# Designing a minibinder against a DUF6917 protein

A histidine on a target loop stood out at this site, since it was modelled in hydrogen bonds with both a tryptophan and glutamates of the starting binder. The target was a DUF6917 domain-containing protein from Acrocarpospora macrocephala, and the binder was a 70-residue miniprotein.

Target sequence: MTPDAFARKAPVLGALVAVMDLALEGRELVLESYLTRVFRAGDVCELILSNDSDRGPGDRVPDATYLGFVRIDTAGLLVVGDRVLVRGAPVATLIGFDGTHLPNHYNVVLYSERPRTGVAAGFQVHDGVEFLPAVRPDQSEDGTS

Starting binder: MRRKRKRLDVELPPDDDDPELVIQVPVKPNEKSELIMRIGRKISASILRILIDWLEEEFGVDISLRIERR

Folding the sequences together gives this model.
């Protein structure tokens, strides 16, 4: 569940610096209980896909489909529920963060109904990545009314 | 007796010659599965170190990087 407090977060932009071709059953990731992480320009995170639709902060995620690594170009918050786009196309929804490799980098874990590795999806090094706020189905946030 | 980690020697070709560095890492000792990682040639050294350190930790390998000489 993503709190409404983050519905207006600024987009975070980055680019793929590495693209991977691997999927593992039983890798087991543990999603931290926190909903957000701050990233600065130049930070790197790893993108890992899961097909488990019911997983979120505090849960274990058993399987890992590897997309690649992203360098963050515009600083900001990554938030559970963010829409993740690659080359402008929706790829996944952010479901949590795994800190196994800290202080090196975070694993940013995403949900996709049919996960594909970065290579299988046809992604290339330098492809743009966007972390956009979740879209609320029926709410206007413009505040002028 | 301690288990030794598998060693991988990786040569980095000059940037002008190749658009990407490709690293293949065995996932398990019996080598049926392997990761293929395609890495941008114009990334900073600090980012490359992040990626290499991850490969070493995640897959239990020691990676030596050398700049290829002509």
């Amino acid at each position: 569940m993503t709190p409404d407090a983050f519905a207006r977060k600024a987009p975070v932009l980055g680019a793929l610096v590495a693209v991977m071709d691997l999927a593992l059953e039983g890798r087991e990731l543990v999603l931290e209980s926190y909903l957000t992480r701050v990233f600065r320009a130049g930070d790197v995170c790893e993108l890992i896909l899961s097909n488990d639709s019911d997983r979120g902060p505090g849960d274990r995620v058993p399987d890992a489909t590897y997309l690649g690594f992203v360098r963050i170009d515009t600083a900001g918050l990554l938030v559970v529920g963010d829409r993740v786009l690659v080359r402008g196309a929706p790829v996944a929804t952010l479901i949590g963060f795994d800190g196994t490799h800290l202080p090196n980098h975070y694993n940013v874990v995403l949900y996709s109904e049919r996960p594909r590795t970065g290579v299988a999806a046809g992604f290339q090094v330098h492809d743009g990545v966007e972390f956009l706020p979740a879209v609320r189905p029926d709410q206007s946030e413009d505040g002028t009314s | 007796m301690r288990r030794k980690r598998k060693r991988l020697d990786v040569e980095l070709p000059p940037d002008d010659d190749d658009p990407e560095l490709v690293i293949q890492v065995p996932v398990k000792p019996n080598e049926k599965s392997e990761l293929i990682m395609r890495i941008g040639r114009k990334i900073s050294a600090s980012i490359l170190r992040i990626l290499i350190d991850w490969l070493e930790e995640e897959f239990g390998v020691d990676i030596s990087l050398r700049i290829e000489r002509r």

All structures and effects came from computational prediction and comparison of interfaces, and none was measured.

That histidine was the target's His101. Beside it, the binder's helix set Trp54 against target Met20, Glu46, Tyr66, Phe69 and His105. The binder's third strand paired through its backbone with target Val17, Val19 and Asp21. Each variant was built on the running best, initially the starting binder, and compared with it.

## I36V

Binder Ile36, on the third strand, made a backbone hydrogen bond to target Asp21. Computed binding was essentially unaltered with I36V, so the running best stayed. Valine kept the bond, and the methyl group it lacked apparently mattered little.

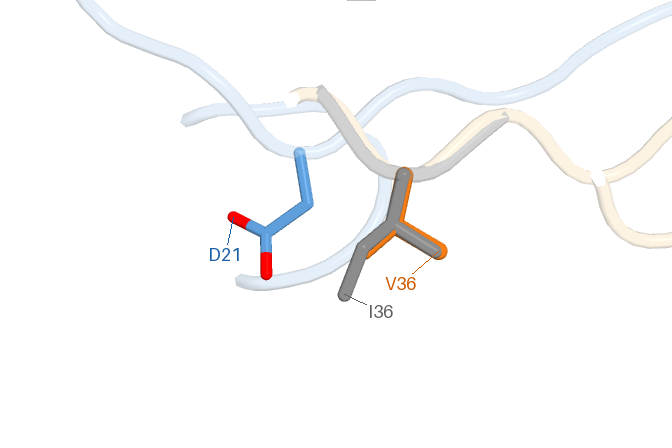
I36V beside target Asp21, with the old side chain gray, the new one orange and target residues blue. In every panel, a dashed line is a polar contact in that particular model; the discussion ignores those that don't recur across predictions.

## E57L

Glu57, on the binder's helix, lay against target His101 and hydrogen-bonded to it. E57L was predicted to be affinity-neutral and was not kept. Leucine only grazed His101, suggesting that this hydrogen bond was dispensable.

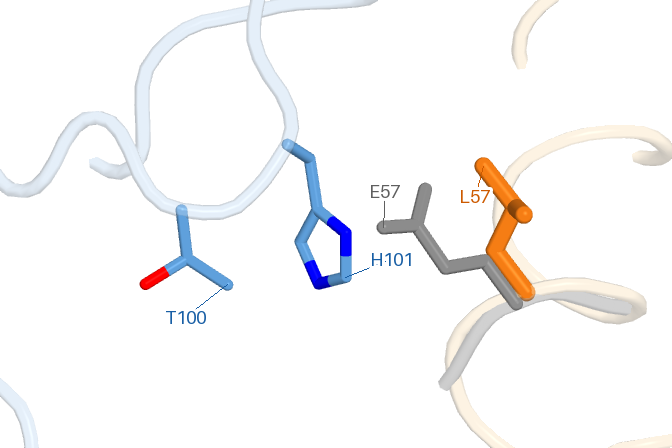
E57L near target Thr100 and His101.

## E20F+W54V

Binder Glu20, on the second strand, rested on target Val125, while Trp54 sat among Met20, Phe69 and their neighbours and hydrogen-bonded to Glu46 and His101. The variant was a far weaker predicted hit than the running best. It could not be placed reliably on the target. Valine probably left much of the tryptophan's space empty, though E20F may have contributed.

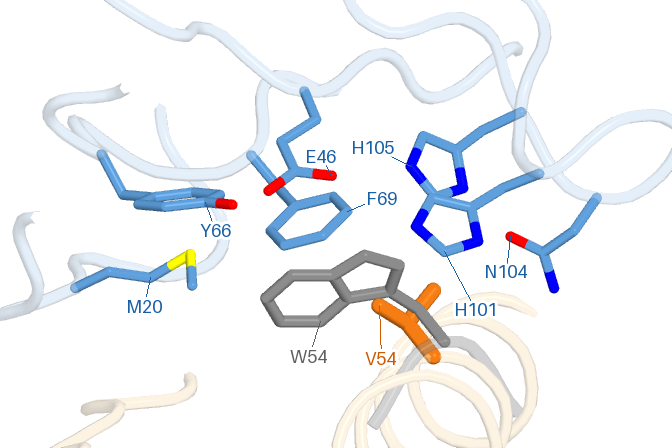
W54V among target Met20, Glu46, Tyr66, Phe69, His101 and His105.

## R38I+E58P

Binder Arg38 paired with the backbone of target Val19 and hydrogen-bonded to Gln124. Glu58, on the helix, formed a salt bridge with target Arg27 and hydrogen bonds to Tyr66 and His101. Computed binding was far weaker.

Ile38 kept only the backbone bond, Pro58 made no lasting contact, and binder Glu20 left target Val125. Proline removes the charge and tends to disrupt helices, making it the likelier cause, although neither substitution was tried alone.

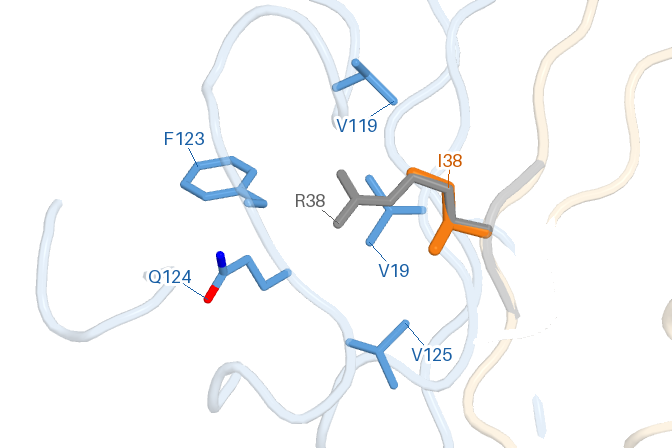
R38I near target Val19, Val119, Phe123, Gln124 and Val125.

## R3P+M37L

Binder Arg3 lay in a loop with no persistent target contact, whereas Met37, on the third strand, touched target Ala18, Met20 and Phe69. The pair was predicted to reduce affinity. Leu37 no longer reached Phe69, binder Trp54 lost target Tyr66, and binder Arg38 lost Gln124. Branched leucine may have fitted less well than flexible methionine, but an effect of R3P could not be excluded.

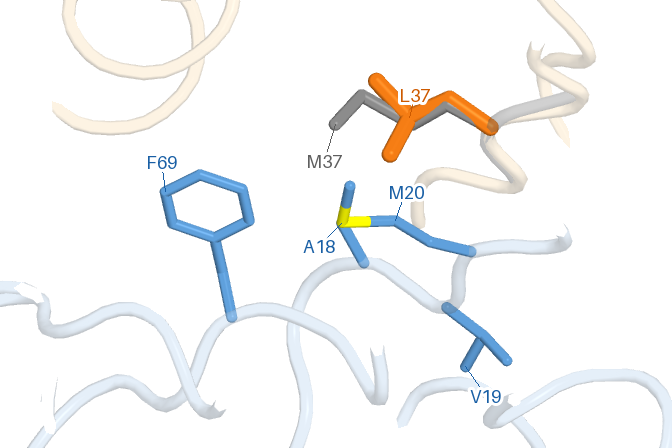
M37L beside target Ala18, Val19, Met20 and Phe69.

## P13D

Pro13 sat in a binder loop without any stable hold on the target. P13D was a stronger predicted hit and became the running best. Aspartate made no stable contact either, so the contacts did not explain the gain.

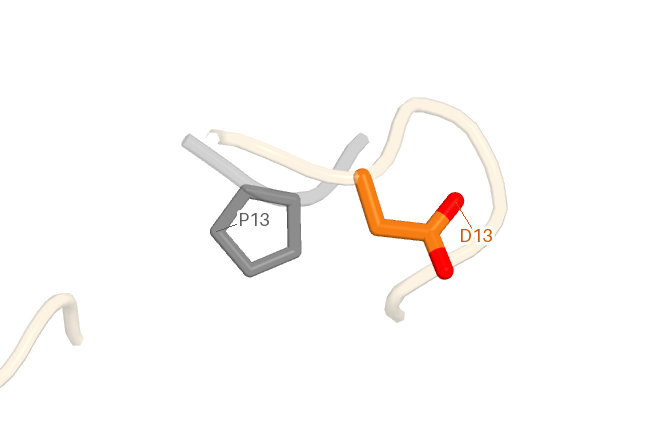
P13D, with no target residue close enough to draw.

## I50E

Ile50, on the binder's helix, packed against target Val44 and had a backbone hydrogen bond to Asn104. Computed binding weakened with I50E. Glutamate kept that bond and leaned on Asn104 but gave up Val44, while binder Glu58 lost its packing against His101. A charged side chain was probably a poor partner for the nonpolar valine.

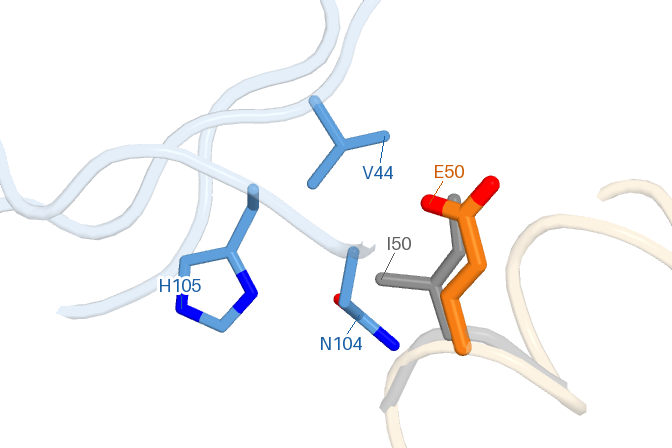
I50E near target Val44, Asn104 and His105.

## E57R

In the running best, binder Glu57 only brushed target Thr100 and His101. E57R was affinity-neutral in the prediction and was set aside. Arginine skimmed His101, and binder Glu58 again stopped packing there. Tolerance of a reversed charge suggested that position 57 was peripheral.

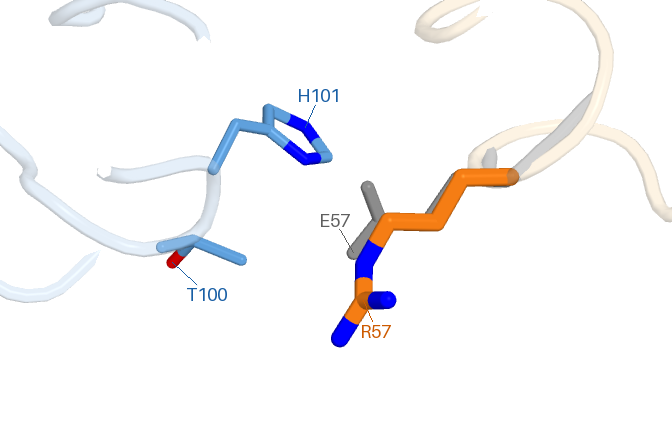
E57R near target Thr100 and His101.

## L51Q+W54H

Binder Leu51, on the helix, touched target Phe69, and Trp54 covered the surface from Met20 to His105. This variant was a much weaker predicted hit.

Gln51 kept Phe69 and bonded to the backbone of target Val17, and binder Glu20 gained a bond to the Val125 backbone. His54 still touched Phe69, His101 and His105, but lost Met20, Tyr66, Glu46 and the tryptophan's hydrogen bonds. The new bonds apparently could not make up for a smaller ring and a more polar helix face.

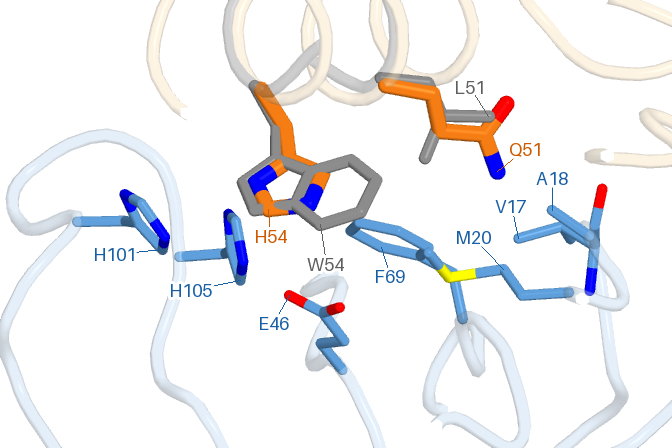
L51Q+W54H among target Val17, Met20, Glu46, Phe69, His101 and His105.

## I36M+R38K

Binder Ile36 and Arg38 paired with the backbones of target Asp21 and Val19, and Arg38 now also touched Val119. Computed binding was about the same, and the running best stood. Both backbone bonds survived, and Met36 packed against Asp21 and Val119 as Lys38 let go of Val119. These positions seemed to contribute mainly through their backbones, although the substitutions might have offset each other.

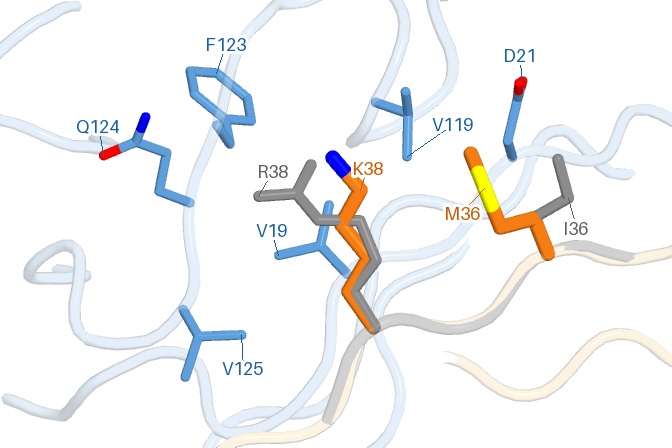
I36M+R38K near target Val19, Asp21, Val119 and Gln124.

## L35V+E58Q

Leu35, on the binder's third strand, touched target Met20 and Leu22, while Glu58 engaged Arg27, Tyr66 and His101. The combination was predicted to be affinity-reducing. Val35 lost Met20, binder Val27 lost Leu22, and Gln58 retained only a hydrogen bond to His101. Neutral glutamine cannot form the salt bridge, but thinner nonpolar packing was also a plausible cause.

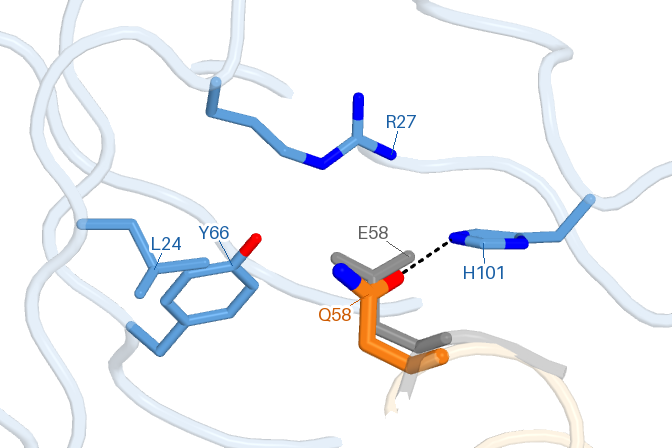
E58Q near target Leu24, Arg27, Tyr66 and His101.

## I39S

Binder Ile39, on the third strand, made only glancing contact with target Val17, Ala18 and Val125. I39S was a weaker predicted hit than the running best.

Serine touched Ala18 and bonded to the Val17 backbone, but binder Gly40 lost its own backbone bond to Val17. Binder Leu35 also lost target Met20, and Glu20 lost Val125. Isoleucine favors strands and may have held this one in shape.

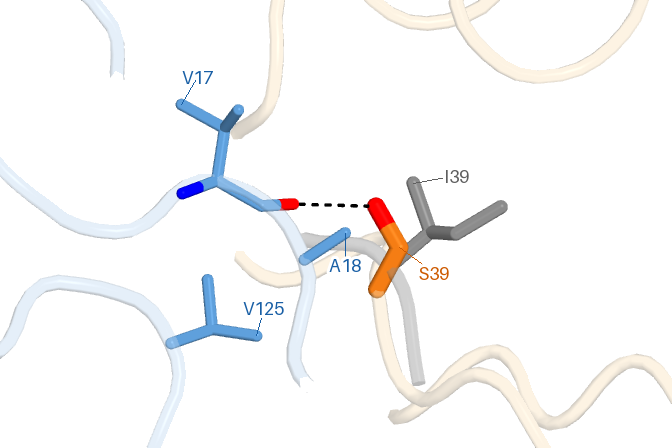
I39S beside target Val17, Ala18 and Val125.

## W54Y

Binder Trp54 had broad ring contacts and hydrogen bonds to target Glu46 and His101. Computed binding was roughly unchanged with W54Y, which was not carried forward. Tyrosine lost Tyr66 and the bond to His101, yet kept the other packing and the bond to Glu46. Unlike His54, it still reached Met20 and Glu46, suggesting that a large ring with a hydrogen-bond donor was sufficient.

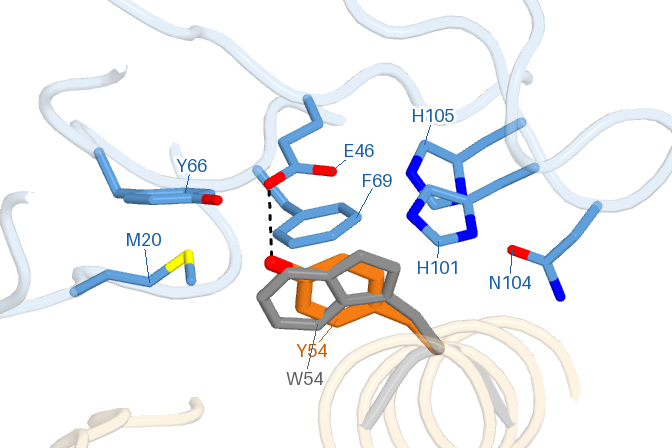
W54Y among target Met20, Glu46, Tyr66, Phe69, His101 and His105.

## I36T+G40A

Binder Ile36 and Gly40, both on the third strand, made backbone hydrogen bonds to target Asp21 and Val17, respectively. The pair was predicted to enhance affinity and joined P13D in the running best.

Both bonds persisted, and Ala40 now nestled against target Val17, Val125 and His126. Its methyl group plausibly filled a gap that glycine had left open. Threonine added no contact, but its share of the gain could not be separated.

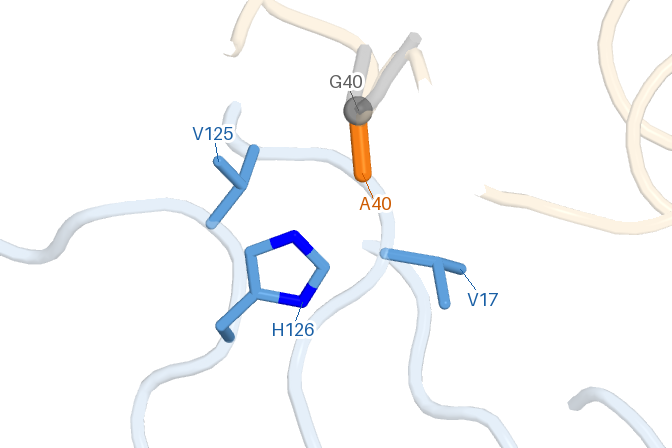
G40A beside target Val17, Val125 and His126.

## M37S+K42M

Binder Met37 lay against target Ala18, Met20 and Phe69, and Lys42, in the following loop, just reached His126. The variant was a far weaker predicted hit, with no dependable bound arrangement. Small, polar serine probably left that nonpolar patch uncovered, although K42M was never tested separately.

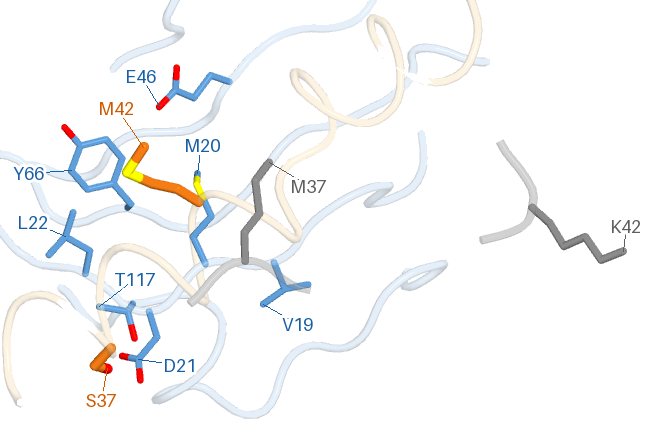
M37S+K42M laid onto the earlier design's pose, near target Val19, Met20, Asp21, Leu22, Glu46 and Tyr66.

## N30H+S33E

Asn30 and Ser33 lay in the binder loop before the third strand, and neither touched the target consistently. Computed binding was far weaker, and the variant's placement was uncertain. The earlier contacts offered no explanation. Glu33 might have been repelled by nearby target Asp21, but that was conjecture.

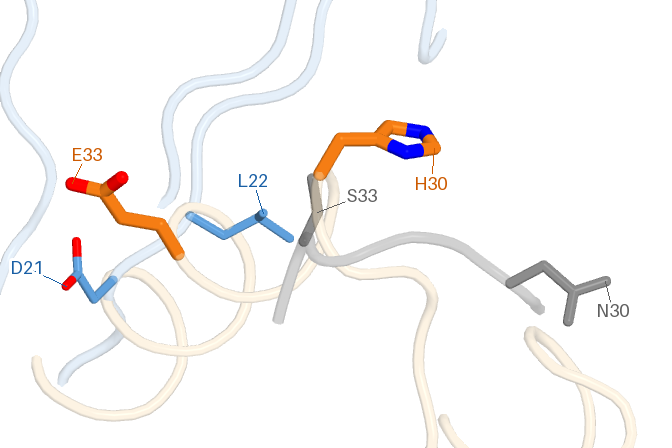
N30H+S33E laid onto the earlier design's pose, near target Asp21 and Leu22.

## E57D

By this stage, binder Glu57 had no persistent target contact. E57D was predicted to be affinity-neutral and was not kept. Aspartate formed a hydrogen bond to target His101, again suggesting that such a bond from this position was worth little.

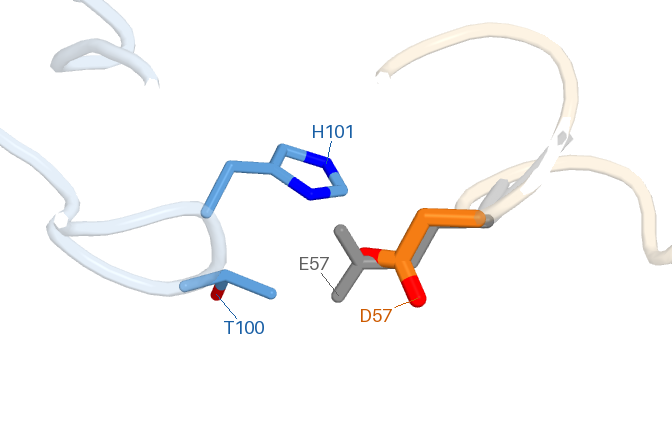
E57D near target Thr100 and His101.

## V27W+L51V

Binder Val27, in a loop, touched target Leu22, and Leu51 touched Phe69. The variant was a weaker predicted hit than the running best.

Val51 kept Phe69, while Trp27 traded Leu22 for target Leu24, Gly26, Arg27 and a bond to the Glu25 backbone. Other contacts appeared, including binder Phe59 with target Leu24, but binder Met37 lost Phe69, and Ala40 and Glu20 lost Val125. The bulky ring, the shorter valine or both may have shifted the binder out of its better fit.

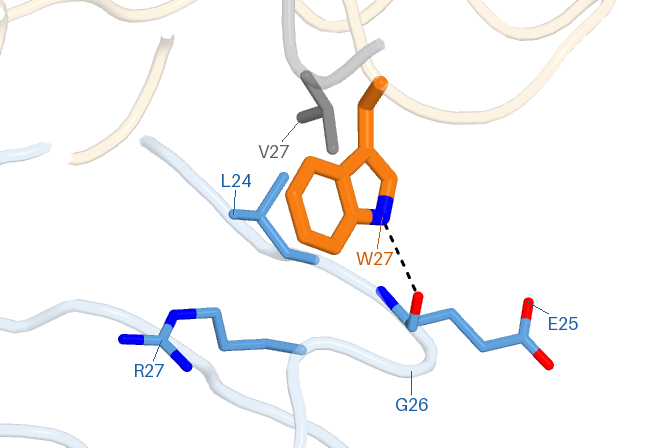
V27W near target Leu24, Glu25, Gly26 and Arg27, with the old binder laid onto the new pose.

## N30H

Binder Asn30, in its loop, had no lasting contact with the target. Computed binding was essentially unaltered with N30H alone, and the running best stayed. Histidine made no lasting contact either. The earlier loss with N30H+S33E therefore pointed to S33E or to the combination.

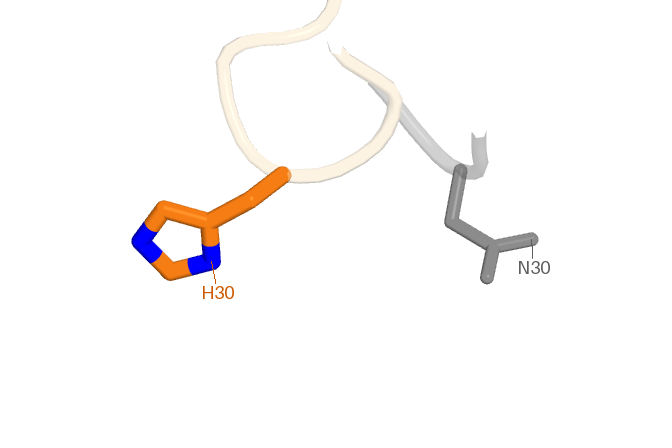
N30H with the old binder laid onto the new pose and no target residue close enough to draw.

## The resulting design

The best design overall carried P13D+I36T+G40A. It was predicted to bind better than the starting binder, with a confidently modelled interface.

Final binder: MRRKRKRLDVELDPDDDDPELVIQVPVKPNEKSELTMRIARKISASILRILIDWLEEEFGVDISLRIERR

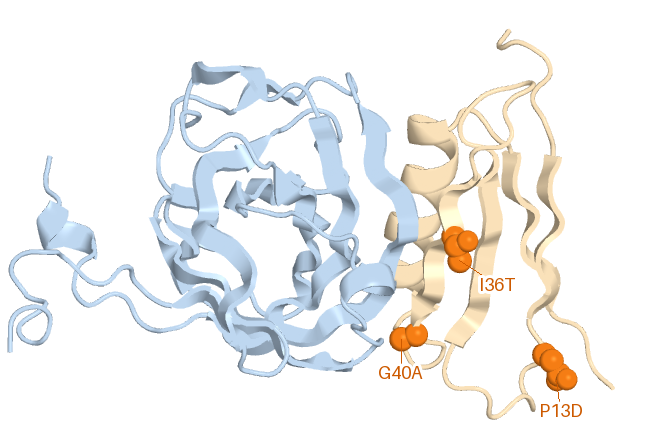
The final complex, with the target pale blue, the binder pale orange and side chains that differ from the start as orange spheres.

## What the predictions favored

On the binder's strand, the predictions favored backbone pairing from positions 36, 38 and 40 to target Asp21, Val19 and Val17. Position 36 accepted varied side chains, and alanine at 40, introduced with Thr36, added packing against Val17, Val125 and His126. Binder Leu35 and Met37 covered the nonpolar surface around target Met20, and Ile39 outperformed serine.

On the helix, they favored a large aromatic donor at 54, tryptophan or tyrosine, reaching target Met20, Phe69 and Glu46. They also favored nonpolar Ile50 against Val44, Leu51 against Phe69, and acidic Glu58 facing Arg27. Position 57 was permissive, and loop Asp13 helped for unexplained reasons.

The substitutions to avoid were glutamate at 50 and serine at 39. With less certainty, because they came in pairs, so were small residues at 37 or 54, loss of the charge at 58, glutamate at 33 and bulk at 27. New hydrogen bonds did not appear to compensate for lost nonpolar packing or broken strand pairing.